The target was cystatin cpi-1 from Brugia malayi.

Target sequence: REIRLSRATYNEDDEEIQEVAEKAMEQVNDQTRYRNLYKLVRVISAQTQVVAGIKYYLTILAAPTTCRKGAVGMNPMKCTIDSSKPTKQFKIEVWSAPWQNTFKVTLT

Starting nanobody, numbered sequentially along the chain: EVQLVESGGGLVQPGGSLRLSCAASGFTISKYYMGWFRQAPGQEREFVALISPRGNLADYSDSARGRFTISRDNAKNTVYLQMNSLKPEDTGVYFCAAIRIAGIDTGRSRVYWGQGTQVTVSS

Computed backbone of the complex, before any changes:
């Protein structure tokens, strides 16, 4: 049972962790009621678990942008952080199994 | 020219053991999760085992747990599956997979598959 419960602590600057956190933001934005789109500021902590796939436990810091969700013609890549507004911390779980096209974010 | 080549399959009696190897070329496996999957005739390919890039975390399907051990040697660019206490239900083609989870904006899957090696467990 030890192996199924084992988690590894990753460096928050690890390329895999950064890319997973960036990709997860789309679903974080979809699952939250904030009016403005949020962008990743940084990963505060990261753990992974191998469980018939890869499960990530992330604590992330994100900030609102000047872009409103659902705005016609909005390009998320061009949205800039609105430094006049507070950042927010999110605890998320990410389940990834690319061989079956699974990438699911759960806010916890 | 990414390539994964499995070897070590064969015919074995129930209760026997086999060790599969998967040698990678055209890339280094050190940044990849490595996995073993199997496919019996008429069935979908199923998960068997997965190991983290550093080798410190691994998991197995319920049918493999306790009998199979995945391991890796990043210096040799190779991943292994030690299969003990083999059963006829383990019969199938075993595929090695290299998996990188994070999607770059290319939208491209980061799963590379080997060609497979046949394992047959029969009296």
């Amino acid at each position: 049972r030890e192996i199924r419960l084992s988690r590894a602590t990753y460096n928050e600057d690890d390329e895999e962790i950064q890319e997973v956190a960036e990709k997860a933001m789309e679903q974080v934005n979809d699952q939250t009621r904030y009016r403005n789109l949020y962008k990743l500021v940084r990963v505060i902590s990261a753990q992974t678990q191998v469980v018939a796939g890869i499960k990530y436990y992330l604590t992330i810091l994100a900030a609102p942008t000047t872009c409103r969700k659902g705005a016609v013609g909005m390009n998320p890549m061009k949205c800039t952080i609105d430094s006049s507004k507070p950042t927010k911390q999110f605890k998320i779980e990410v389940w990834s199994a690319p061989w079956q096209n699974t990438f699911k974010v759960t806010l916890t | 020219e990414v390539q994964l080549v499995e070897s070590g399959g064969g015919l074995v009696q129930p209760g026997g053991s086999l060790r599969l190897s998967c040698a990678a070329s055209g890339f280094t496996i050190s940044k990849y999760y490595m996995g073993w999957f199997r496919q019996a005739p008429g069935q979908e390919r199923e998960f068997v085992a997965l190991i983290s890039p550093r080798g410190n975390l691994a998991d197995y399907s319920d049918s493999a747990r306790g009998r199979f051990t995945i391991s890796r040697d990043n210096a040799k660019n190779t991943v292994y599956l030690q299969m003990n206490s083999l059963k006829p239900e383990d019969t199938g083609v075993y595929f090695c997979a290299a998996i990188r989870i994070a999607g770059i904006d290319t939208g491209r899957s980061r799963v590379y598959w080997g060609q497979g090696t046949q394992v047959t467990v029969s009296s």

All structures and effects on binding described here were computed, not measured.

## Design 1: T28A

T28A shortened a CDR1 threonine that had no stable contact with the target. The design ranked about level with the starting nanobody, which remained the running best. Ala28 made no lasting contact either, so the side chain probably mattered little to the interface.

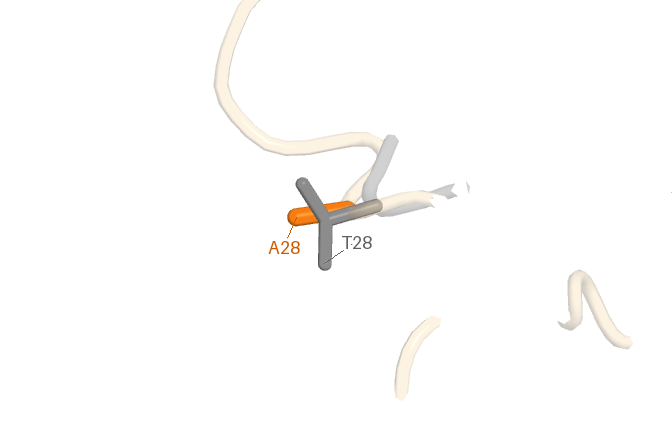
T28A, with the old side chain in gray and the new in orange; target residues, blue in the close-ups, are too distant to appear here. In every panel, a dashed line is a polar contact in that particular model; the description keeps to bonds found in a majority of the models.

## Design 2: I104P

In CDR3, I104P replaced an isoleucine that did not consistently touch the target. The ranking was essentially unchanged, and the mutation was not kept. Pro104 only grazed target Glu19. Binder Asp59 gained salt bridges to target Arg1 and Arg4 while binder Arg100 lost one to target Glu15, changes that may have offset each other.

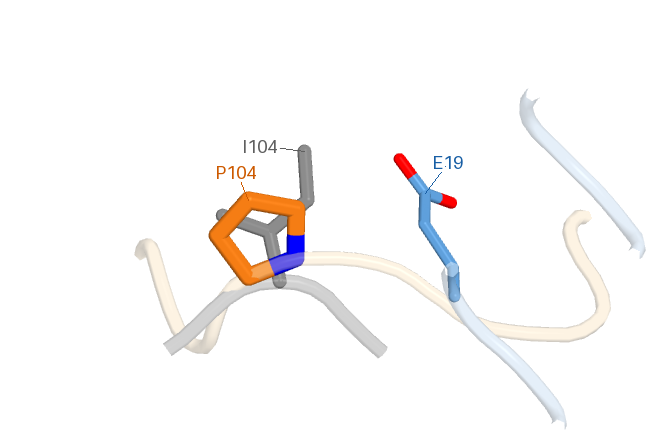
I104P, shown with target Glu19.

## Design 3: I101V

I101V removed one carbon from a CDR3 side chain that rested against target Ile54 and Pro98. This design ranked better and became the running best. Val101 kept the contact with target Ile54 and exchanged Pro98 for Val20, Tyr56 and Phe103. The shorter branched side chain probably fitted more easily into this hydrophobic patch, where the target's helix meets its strands.

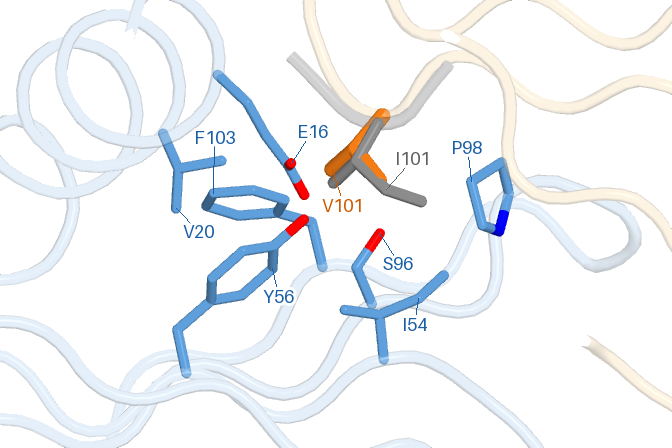
I101V among target Val20, Ile54, Tyr56, Pro98 and Phe103.

## Design 4: I104P

I104P was next made alongside Val101. In this background, binder Ile104 touched target Glu15 and Glu19, and its backbone formed a hydrogen bond to Glu19. By the model, the proline variant was more likely to bind, and it was carried forward.

Pro104 lay against target Glu19 without the hydrogen bond, while binder Lys31 and Ala102 gained contacts with target Glu15 and Val20, respectively. Proline restricts the backbone and may have steadied a loop shape that Val101 made available, which would explain why the same mutation was neutral earlier.

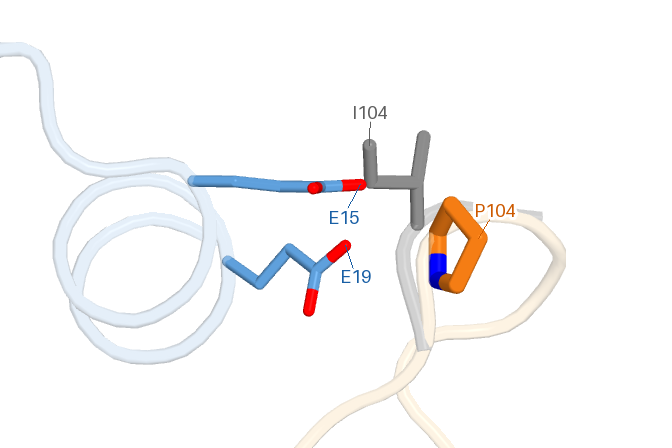
I104P beside target Glu15 and Glu19.

## Design 5: R54H

R54H altered a CDR2 arginine that formed a salt bridge with target Asp14 in the running best. The design ranked worse and was set aside. His54 had no persistent target contact, and binder Val101 lost touch with target Ser96 and Phe103. Histidine is shorter than arginine and mostly uncharged at neutral pH, so it probably could not replace the ion pair.

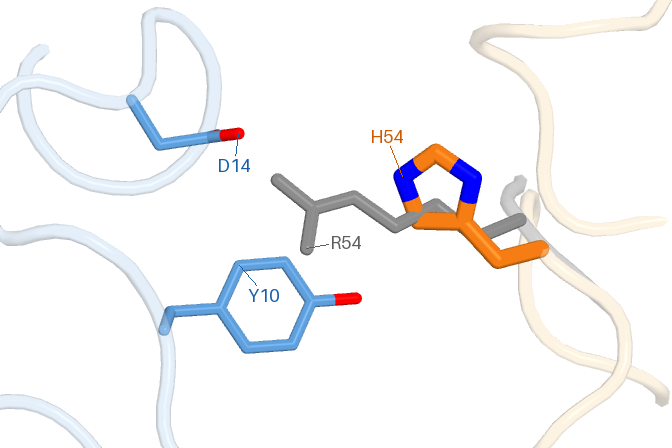
R54H, shown with target Tyr10 and Asp14.

## Design 6: Y33S

Tyr33 in CDR1 hydrogen-bonded to target Glu16 and lay against Glu16, Val50 and Ile54. Y33S removed its ring while retaining a hydroxyl group. The result ranked far worse than the running best. Ser33 touched only target Ile54, and binder Lys31 lost its salt bridge to target Glu15. Serine was probably too short either to reach the glutamate or to cover the adjacent hydrophobic surface.

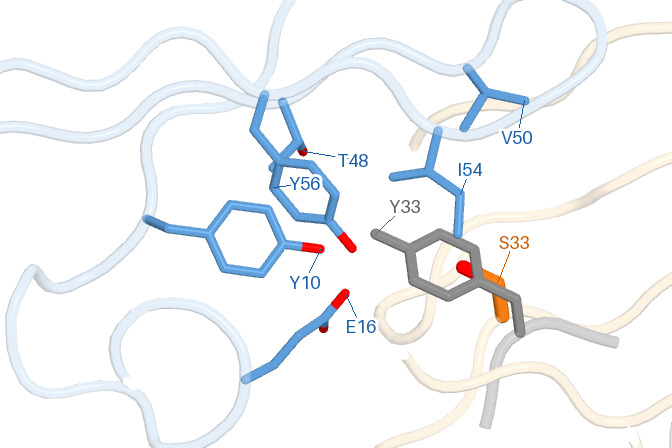
Y33S with nearby target residues, including Glu16, Val50 and Ile54.

## Design 7: A58E

A58E placed a negative charge at a CDR2 position where alanine made only marginal contact with target Leu5 and Val50. The model rated this design far less likely to bind, and it was dropped. Glu58 merely brushed target Ser6, but the nanobody shifted on the target. Binder Tyr33 lost target Val50, and the salt bridge from binder Lys31 to target Glu15 disappeared. The larger, charged side chain may have been hard to accommodate in the previous orientation.

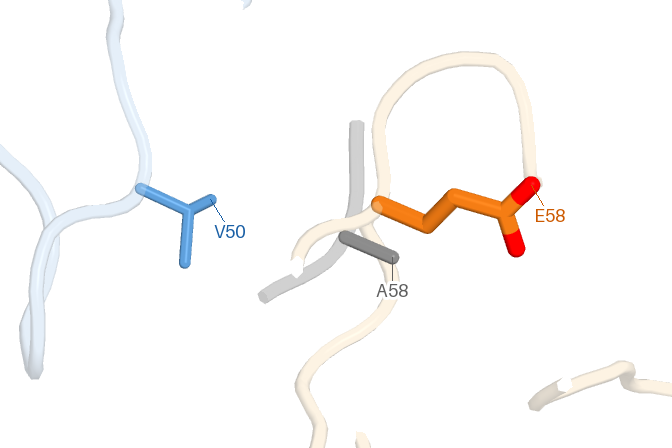
A58E, shown with target Val50.

## Design 8: R54N

R54N put a neutral amide in place of the CDR2 arginine paired with target Asp14. It ranked far worse, so Arg54 stayed. Like histidine, Asn54 found no stable partner, and the salt bridge between binder Lys31 and target Glu15 was also lost. Both substitutions suggested that a long, positive side chain suited this acidic stretch of the target, although the local contacts did not explain why asparagine cost more.

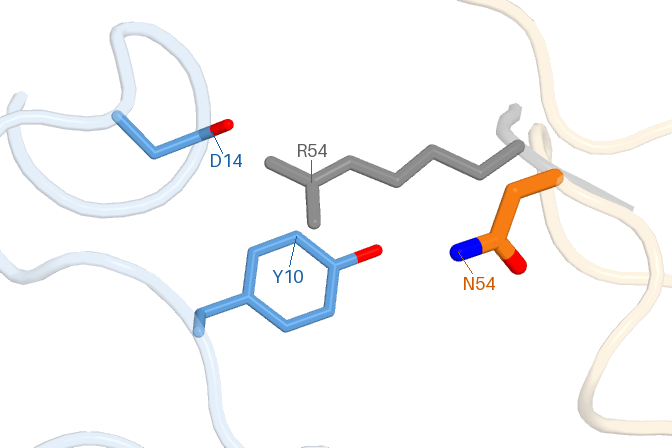
R54N, shown with target Tyr10 and Asp14.

## Design 9: L50Y

Leu50 in CDR2 sat against target Val50, Gly53, Ile54 and Trp99, and L50Y introduced an aromatic ring there. By the model, binding became far less likely, and leucine was retained. Tyr50 kept these contacts except for Ile54. Around it, binder Tyr33, Phe47 and Asp59 lost their respective contacts with target Val50, Ala52 and Val51. The ring was probably too bulky to let its neighbors close around this target loop.

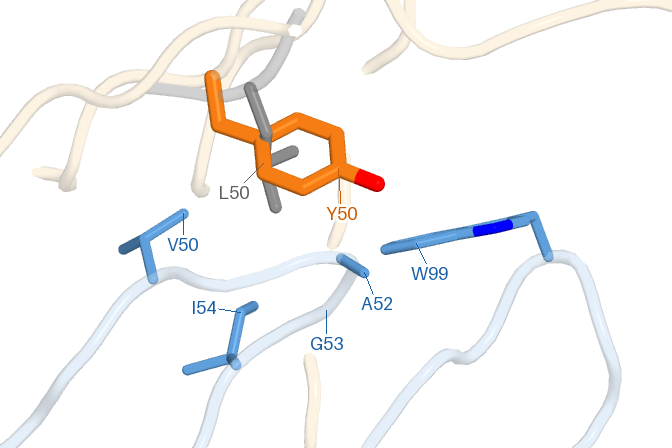
L50Y among target Val50, Ala52, Gly53, Ile54 and Trp99.

## Design 10: T106G

T106G removed the side chain of a CDR3 threonine that had no regular contact with the target. The design ranked better and took over as the running best, now carrying I101V+I104P+T106G.

Gly106 made only glancing contact with Glu19, Glu22 and Lys23 on the target helix. Some interactions were lost, including that of binder Pro104 with target Glu19 and the salt bridge from binder Arg100 to target Glu15. The contacts therefore did not account for the gain. Glycine's small size and backbone freedom may have let the loop lie more comfortably beside the helix.

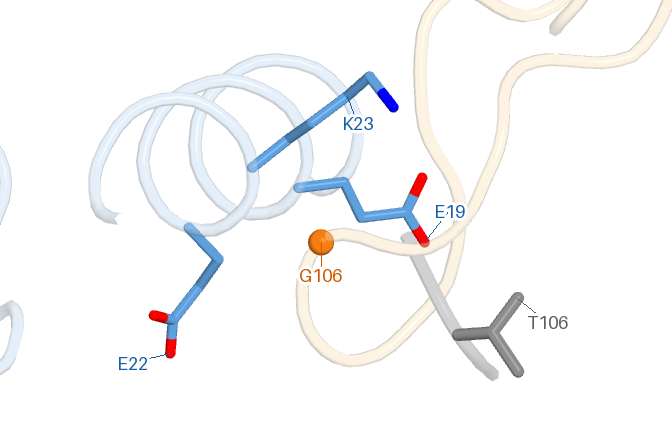
T106G near target Glu19, Glu22 and Lys23, with the previous binder superimposed on the new pose.

## Design 11: G103R

G103R added a long, positive side chain to a CDR3 glycine that lightly touched target Glu19. This design ranked worse and was not taken further. Despite the complementary charge, Arg103 also only skimmed Glu19 and formed no salt bridge. The loop may have given up glycine's flexibility without receiving a useful interaction in return.

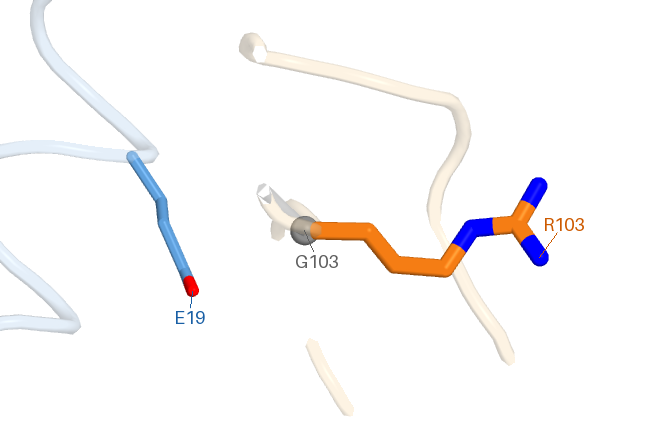
G103R, shown with target Glu19.

## Design 12: L50Y

L50Y was repeated with Gly106 present, where binder Leu50 still contacted target Val50, Gly53, Ile54 and Trp99. The design ranked far worse than the running best. This time Tyr50 kept target Ile54 and lost Gly53. As before, binder Phe47 parted from target Ala52 and binder Asp59 from target Val51. These recurring losses pointed to crowding around the target loop as the likely cause.

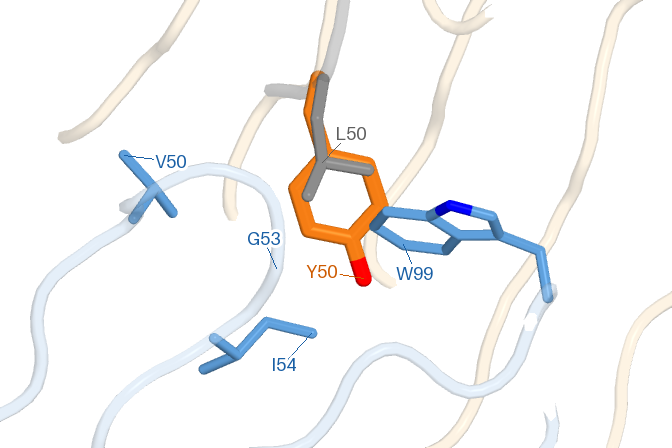
L50Y among target Val50, Gly53, Ile54 and Trp99.

## Design 13: S52Y

S52Y enlarged a CDR2 serine that was in faint contact with target Val50. It ranked slightly worse, leaving the running best in place. Tyr52 touched target Ala8 and Tyr10 and hydrogen-bonded to Tyr10 and Thr48. However, binder Tyr33 and Leu57 both lost contact with target Val50. The new interactions apparently did not quite make up for poorer coverage of that hydrophobic residue.

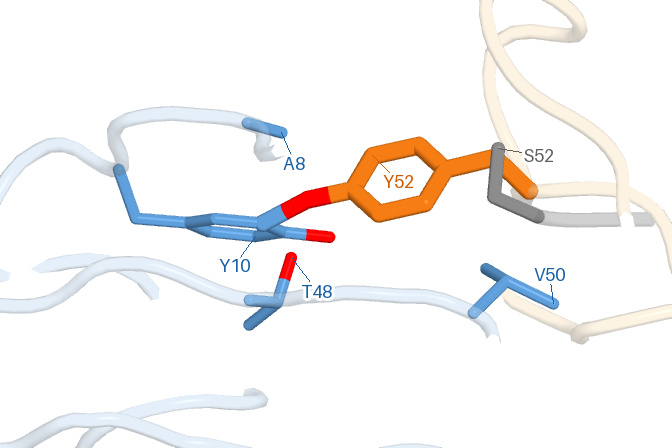
S52Y with target Ala8, Tyr10, Thr48 and Val50.

## Design 14: Y33I

Y33I substituted a branched aliphatic side chain for the CDR1 tyrosine that hydrogen-bonded to target Glu16 and covered Val50 and Ile54. The model judged the design less likely to bind, and tyrosine was kept. Like serine, Ile33 reached only target Ile54, and in both variants binder Leu50 lost its own contact with that residue. Neither a small polar group nor hydrophobicity alone seemed sufficient, probably because the position needed tyrosine's combination of reach, ring and hydroxyl.

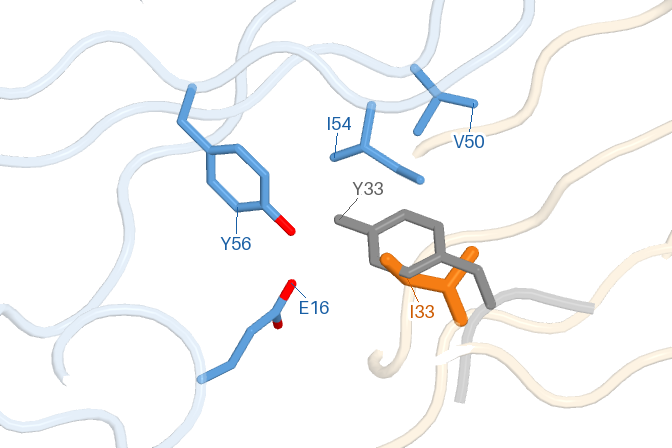
Y33I with target Glu16, Val50, Ile54 and Tyr56.

## Design 15: L50R

L50R introduced a positive charge where the CDR2 leucine met target Val50, Gly53, Ile54 and Trp99. The design ranked far worse and was discarded. Arg50 still touched target Val50 and Trp99, and it formed hydrogen bonds to the backbone of Val51 and Gly53. Yet binder Tyr33, Phe37 and Phe47 lost their respective contacts with target Val50, Trp99 and Ala52. As with tyrosine, extra size probably disrupted the surrounding packing, and burying a charge may have added to the cost.

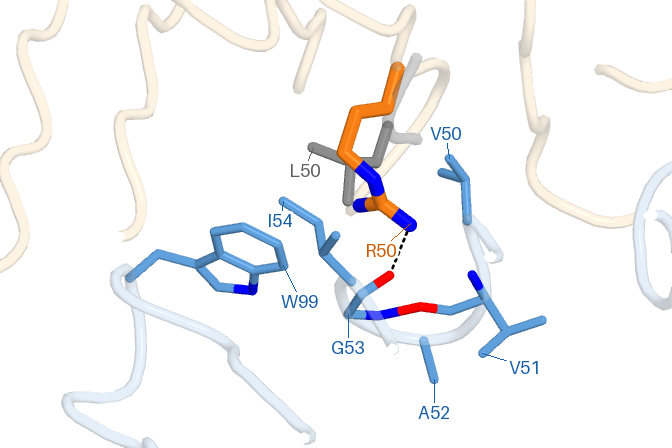
L50R beside target residues Val50 through Ile54 and Trp99.

## The resulting nanobody

The best design overall was design 10, I101V+I104P+T106G, which ranked far better than the starting nanobody. All its mutations lay in CDR3.

Final sequence: EVQLVESGGGLVQPGGSLRLSCAASGFTISKYYMGWFRQAPGQEREFVALISPRGNLADYSDSARGRFTISRDNAKNTVYLQMNSLKPEDTGVYFCAAIRVAGPDGGRSRVYWGQGTQVTVSS

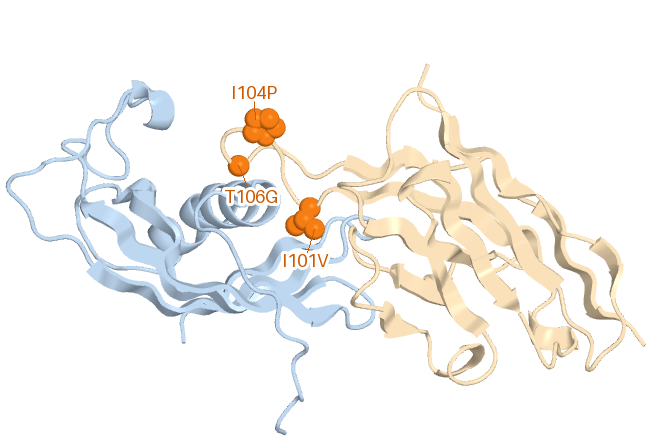
The whole final complex, with the target in pale blue, the binder in pale orange and the side chains changed by I101V+I104P+T106G as orange spheres.

## What the predictions favored

The predictions favored a close hydrophobic fit around target Val50 through Ile54 and the loop bearing Pro98 and Trp99. Binder Leu50 touched both regions, and its moderate, nonpolar side chain was strongly preferred to tyrosine or arginine. Binder Tyr33 linked this surface to target Glu16. The binder's aromatic Phe37, Phe47 and Trp113, aliphatic Leu57, Ile99 and Val111, and hydrogen-bonding Asp59 supported the interface, though none was varied.

Along the target helix, the predictions favored a compact valine at binder position 101, proline at 104 once that valine was present, and glycine at 103 and 106. Positive side chains suited the nearby acidic surface, with binder Lys31 and Arg100 finally pairing with target Glu15 and Glu19. Arginine was also preferred at binder position 54, although its salt bridge to target Asp14 was not among the final contacts.

The changes to avoid in the binder were added bulk at positions 50, 58 and 103, and to a slight degree at 52, along with loss of Tyr33 or Arg54. In these predictions, new hydrogen bonds did not compensate for disturbed packing around target Val50.